# Reading replacements in a minibinder for a phage connector protein

The target is a phage gp6-like head-tail connector protein: MWISVENVIDFTGLKPQHLNLEKGDTPALEEIVEEWINQAQDLINVYTNRNYTDENVRPAVQNVCLRLTRNMVSLAIQSRDSPIIKVNDWTIATVPADIFTDELKDDLKPFIKDSSNEPNSIGVYAITGKDD

The starting design is an 86-residue minibinder: SDDELSEEEFEEERKKYARRMGLLGLPFEVQRFMIEINVVEMRGAAKGKSDAEIDKAVARVEKRLYKRYPKAEKEFERHFKKMFGN

Here is the predicted structure of the unmutated complex.
């Protein structure tokens, strides 16, 4: 993972009871935070049009991932009974603006992959029928 | 070069990013390491530099900061690993 589960928990003060878990159920808390981190990573890769992994992610992108995950924690603490926060399957189209904020998107803009000539562009140059 | 910050530029970036990056409460030198590297990463990416070019620019910044704050390098590495794991 791009960021530390333990750091997210320690920094935010998140506790099992904030998520209706049994007091002291640290393993269950860590599993939920791990899922939030994985979702934050996926959102960033979709937004930037990249395939960042643990091996190639840049520190500046890791920092955005940490801030994005902390926003998820903040919303979960505010919305204790919301099942959506505990088990999310957010996409760019569905993620709350209070979580994937314009500030975070602005800090990711330098890392957006230029797709003008990439395979994901409408396939203008993938054709091999041009003969010389 | 674009990978150097003046003291005035650094103070502007620190005012902007120290809270956002969760660096408040860390030693000042660690804050400086984290912020200056983040600026180099963002500037390099904005200019379309390759990962290898950005790595080289980051290495130059780290060497400069290590000379200036020789006792802070191990502390910076410790905090970096704590924040991001592994």

All structures and binding outcomes here are computed, not measured.

On the target, Pro59, Ala60, Pro110 and Phe111 offer nonpolar surface, accompanied by positive Arg58, polar Asn63 and acidic Glu103 and Asp107. The binder's helix 2 covers the nonpolar patch, helix 1 meets Asn63 and the acids, helix 3 reaches Arg58, and helix 4 extends to target Ile3 and Ser4. Every replacement is made in the binder and compared with the running best.

## Met21→Phe

Problem: Should we prioritize Met21→Phe, in helix 1?

Solution: No, predicted binding falls. The ring keeps methionine's contact with target Asn63 and adds target Arg67, but binder Tyr17 loses its hydrogen bond to target Asp107, and binder Ile54 leaves target Arg58. These losses may outweigh the added packing in this design.

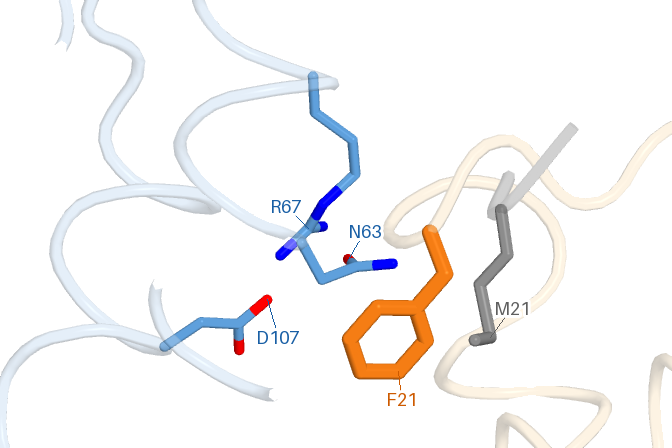
Met21→Phe, with the old side chain gray, the new one orange, and target Asn63, Arg67 and Asp107 blue. Throughout, dashed lines are the polar contacts of just the one model drawn; the text counts only contacts that most of the models share.

## Arg68→Met

Problem: Does Arg68→Met, in helix 3, cost affinity?

Solution: No, predicted affinity rises, and this becomes the running best. Neither side chain holds a lasting contact with the target, so the interface does not explain the gain.

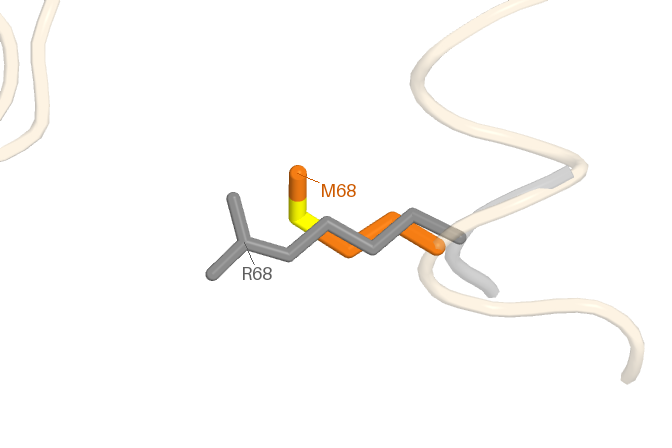
Arg68→Met, with no target residue near enough to draw.

## Ala45→Phe

Problem: Will the target be bound less tightly after Ala45→Phe, in helix 2?

Solution: Yes, far less tightly in the model. Alanine nestles against target Pro110 and Phe111. Phenylalanine touches both and also target Arg58, while binder Tyr17 loses its hydrogen bond. The ring is probably too bulky for this close approach.

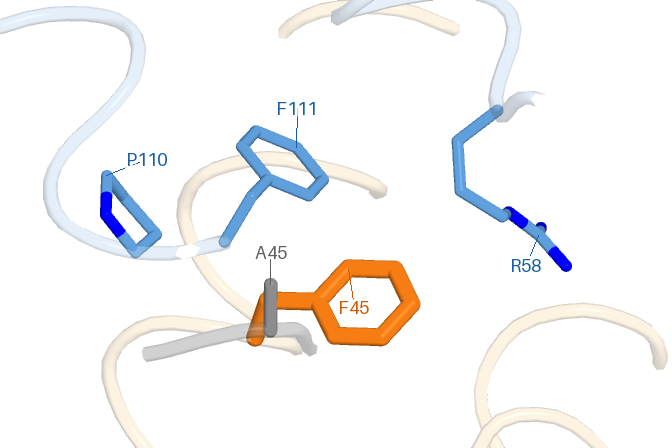
Ala45→Phe beside target Arg58, Pro110 and Phe111.

## Asp51→Glu

Problem: Does Asp51→Glu, in helix 3, deserve priority?

Solution: No, computed binding falls. Aspartate only grazes target Arg58, whereas the longer glutamate rests against it with the same charge. Binder Tyr17 loses its hydrogen bond, but the local contacts offer no clear explanation.

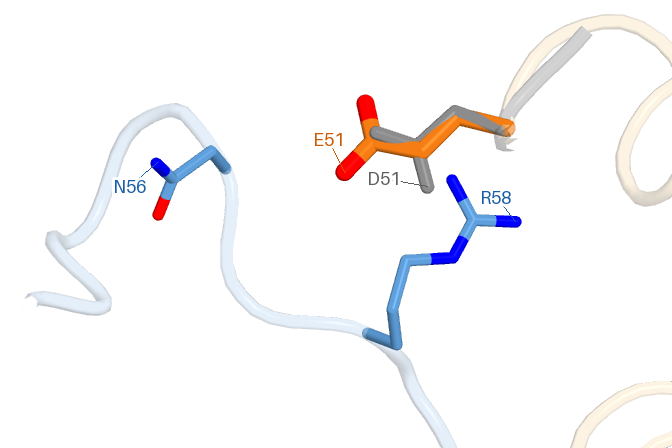
Asp51→Glu near target Asn56 and Arg58, with the old binder overlaid on the new pose.

## Arg14→Tyr

Problem: Does the Arg14→Tyr variant, altered in helix 1, lose affinity?

Solution: No, it gains predicted affinity and is carried forward. Neither residue steadily touches the target, so the effect is presumably indirect. Binder Glu41 gains a hydrogen bond to the backbone of target Ala60, binder Asp51 a salt bridge to target Arg58, and binder Met42 renewed contact with target Pro110.

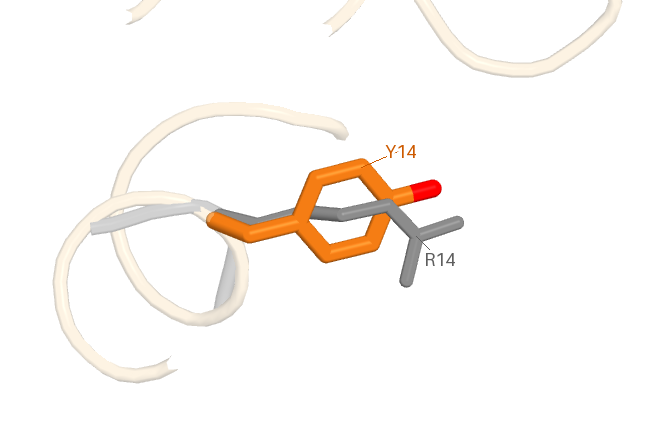
Arg14→Tyr, with no target residue within drawing range.

## Met42→Glu

Problem: Will Met42→Glu, in helix 2, loosen binding?

Solution: Yes, the modelled hold is looser. Methionine lies against target Asp107, Pro110 and Phe111. Glutamate keeps only the Phe111 packing and brings a negative charge near Asp107, which probably repels it.

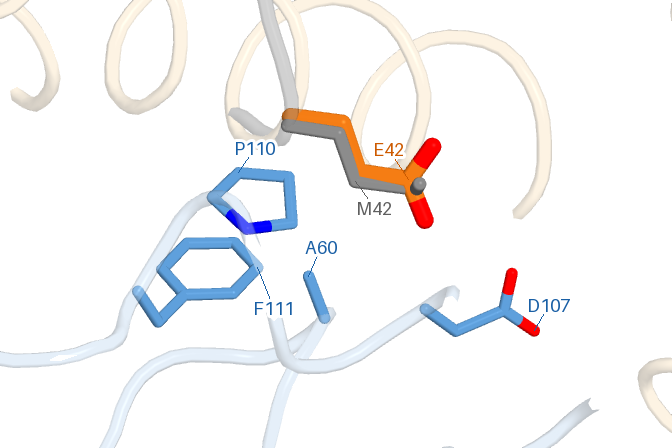
Met42→Glu among target Ala60, Asp107, Pro110 and Phe111.

## Met21→Phe with Arg14→Tyr/Arg68→Met in place

Problem: Should we prioritize Met21→Phe on the present running best?

Solution: Yes, predicted binding rises, and the replacement stays. Phe21 retains the packing against target Asn63 and adds a hydrogen bond to it from its own backbone. Binder Glu41 reaches target Phe111, and binder Phe84 reaches target Leu66. Losses include binder Tyr17's hydrogen bond and binder Arg20's salt bridge to target Glu103. Compared with the first trial, the intervening replacements apparently let the same ring settle differently.

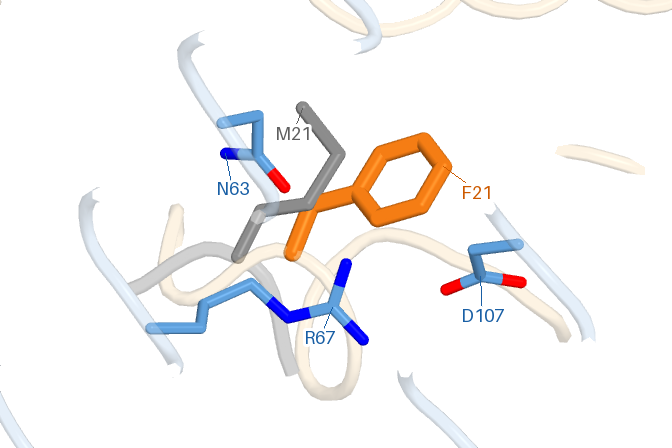
Met21→Phe beside target Asn63, Arg67 and Asp107.

## Met83→Glu

Problem: Is affinity lost with Met83→Glu, in helix 4?

Solution: Yes, predicted affinity drops. Methionine leans on target Leu66, and its backbone hydrogen-bonds to that of target Ser4. Glutamate merely brushes target Ile3, Asn7 and Leu66, and binder Lys82 loses its own backbone bond to Ser4. A charge seems a poor partner for leucine.

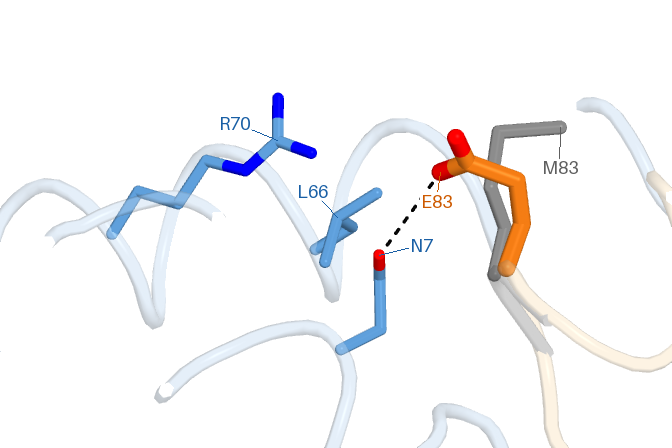
Met83→Glu near target Asn7, Leu66 and Arg70.

## Gly85→Leu

Problem: Is the target held less tightly after Gly85→Leu, in the binder's terminal loop?

Solution: Yes, weaker binding is expected. Glycine skims target Ser4, while leucine finds no stable contact, and binder Lys82's bond to Ser4 disappears. Glycine's flexibility may help the neighbouring backbone line up.

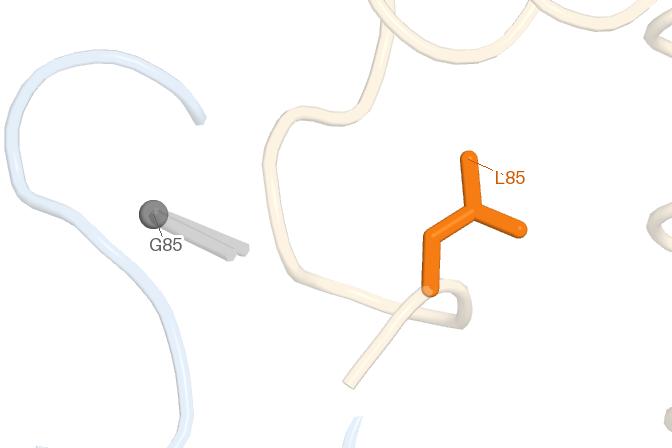
Gly85→Leu, with the old binder overlaid on the new pose and no target residue close enough to show.

## Asn38→Met

Problem: Is Asn38→Met, in helix 2, worth prioritizing?

Solution: Not particularly, since predicted binding is about the same, and the running best stands. Methionine extends asparagine's contact with target Ala60 to Pro59 and Asn63. However, binder Glu41 leaves target Phe111 and binder Phe84 leaves target Leu66, perhaps cancelling the gain.

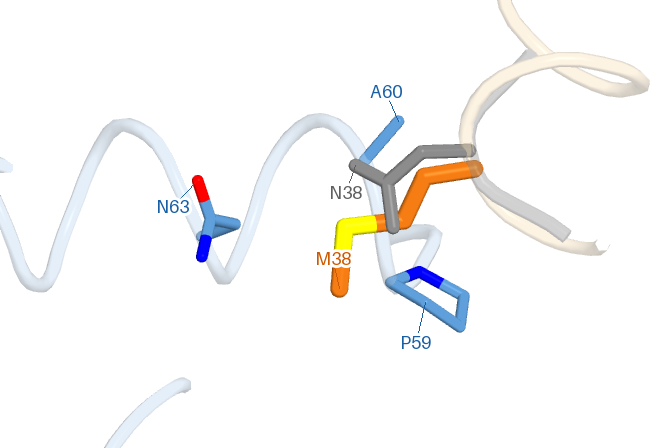
Asn38→Met beside target Pro59, Ala60 and Asn63.

## Ile54→Trp

Problem: Does Ile54→Trp, in helix 3, lower affinity?

Solution: Yes, computed affinity falls sharply. Tryptophan keeps isoleucine's contact with target Arg58 and reaches target Phe111, which binder Glu41 no longer touches. The large ring may crowd that glutamate.

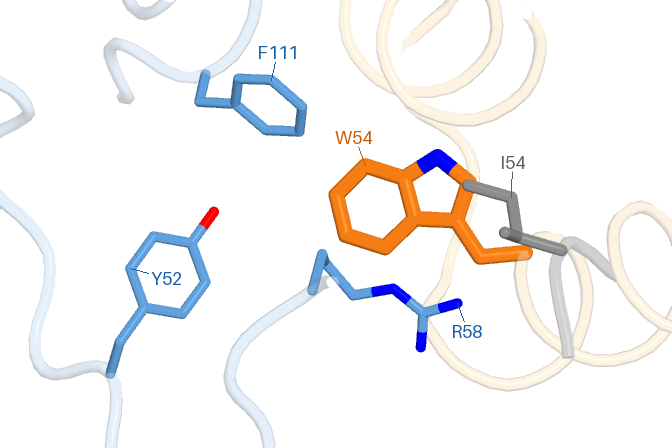
Ile54→Trp near target Tyr52, Arg58 and Phe111.

## Phe21→Tyr

Problem: Will binding be less tight after Phe21→Tyr?

Solution: Yes, it is predicted to be much weaker. Tyrosine trades both interactions with target Asn63 for packing against target Arg67. Binder Glu41 loses its bond to target Ala60, and binder Asp51 its salt bridge, suggesting that accommodating one hydroxyl shifts the wider interface.

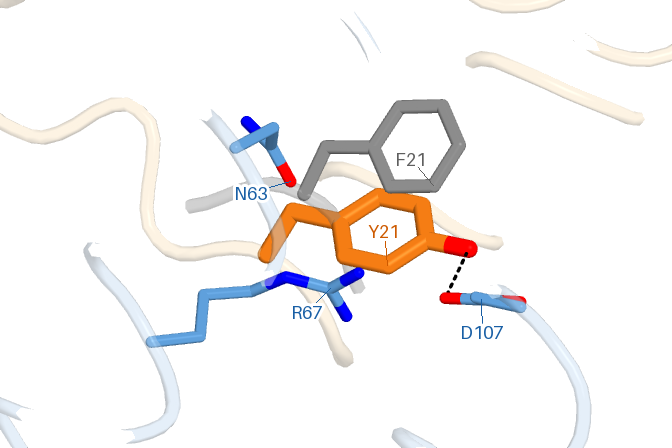
Phe21→Tyr with target Asn63, Arg67 and Asp107.

## Met42→Arg

Problem: Should Met42→Arg move up our list of binders to make?

Solution: No, modelled binding falls steeply. Despite its opposite charge, arginine forms no salt bridge with target Asp107, and of methionine's contacts it keeps only target Phe111. Binder Phe21 and Glu41 both lose hydrogen bonds. With either charge disfavored, this position appears to need nonpolar packing.

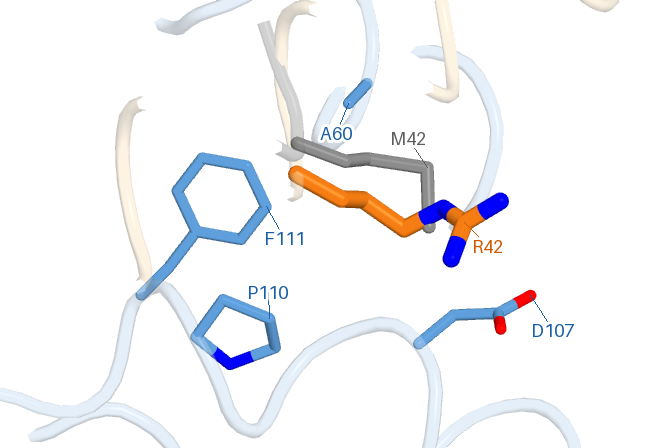
Met42→Arg among target Ala60, Asp107, Pro110 and Phe111.

## Glu41→Tyr

Problem: Does Glu41→Tyr, in helix 2, give up affinity?

Solution: Yes, the predicted loss is large. Glutamate fits against target Arg58, Pro59, Ala60 and Phe111, pairing with the arginine's charge and hydrogen-bonding to the alanine's backbone. The tyrosine variant cannot be placed reliably on the target, plausibly because a bulky neutral ring cannot do both polar jobs.

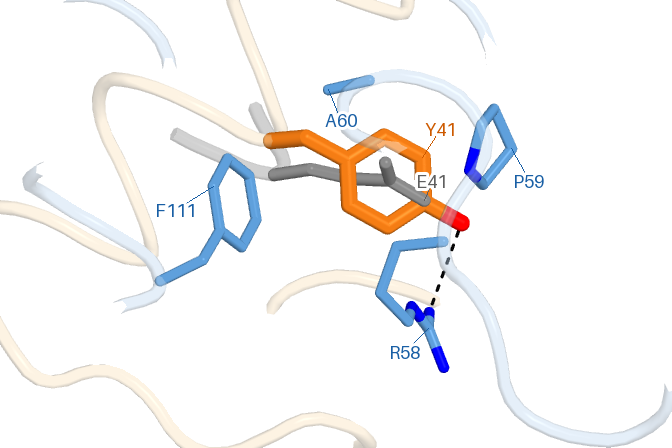
Glu41→Tyr with target Arg58, Pro59, Ala60 and Phe111.

## Glu41→Arg

Problem: Will the target be bound less tightly after Glu41→Arg?

Solution: Yes, far less tightly, by prediction. No trustworthy bound arrangement emerges, so the new contacts are unknown. Reversing the charge probably turns attraction to target Arg58 into repulsion.

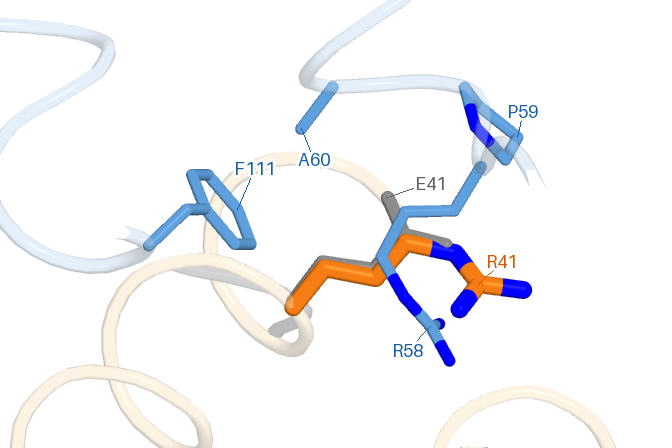
Glu41→Arg overlaid on the earlier design's pose, with target Arg58, Pro59, Ala60 and Phe111.

## Phe21→Ser

Problem: Should we prioritize Phe21→Ser?

Solution: No, expected binding drops greatly. Serine gives up target Asn63 and only grazes target Arg70, while binder Arg20 and Glu41 lose hydrogen bonds to target Arg67 and Ala60, respectively. It is probably too small and polar to stand in for the ring.

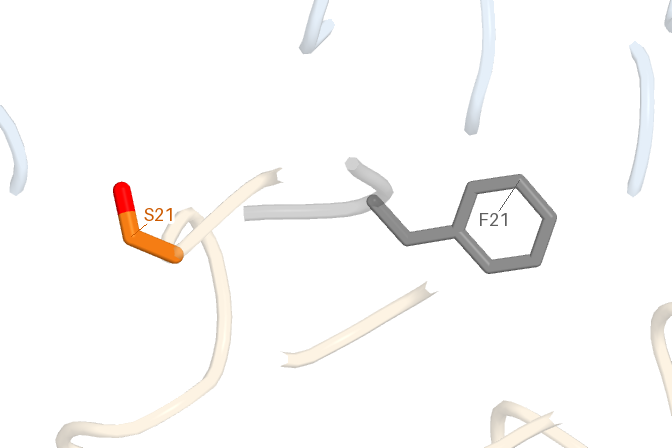
Phe21→Ser, with the old binder overlaid on the new pose and no target residue near enough to draw.

## Arg14→Tyr/Met21→Phe/Arg68→Met

The overall best carries these three replacements: SDDELSEEEFEEEYKKYARRFGLLGLPFEVQRFMIEINVVEMRGAAKGKSDAEIDKAVARVEKRLYKMYPKAEKEFERHFKKMFGN

Its interface is confidently modelled, and its predicted binding is far better than the starting design's.

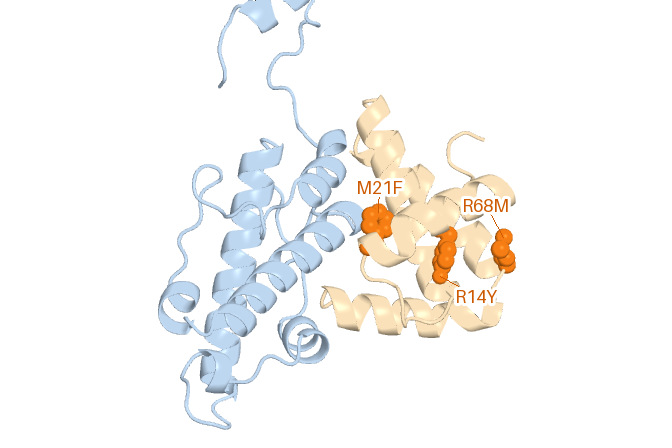
The final complex, with the target pale blue, the binder pale orange and the side chains of Arg14→Tyr/Met21→Phe/Arg68→Met as orange spheres.

What does this target want from a binder? The predictions favor glutamate at position 41, engaging target Arg58 and the Ala60 backbone, with binder Asp51 and Asp55 also pairing with that arginine. Nearby, they favor modest nonpolar side chains on the binder: Met42, Ala45 and Ile54. At the binder's end, Met83 and Phe84 cover target Leu66, and glycine at 85 appears to preserve backbone bonding to target Ser4.

Facing target Asn63, phenylalanine is preferred at position 21, though its advantage appears only with binder Tyr14 and Met68 present, both of which help without steady target contact. The predictions argue against tyrosine or arginine at 41, either charge at 42, glutamate at 51 or 83, leucine at 85, and tyrosine or serine at 21. They also disfavor large rings at 45 and 54, even though those rings touch more of the target.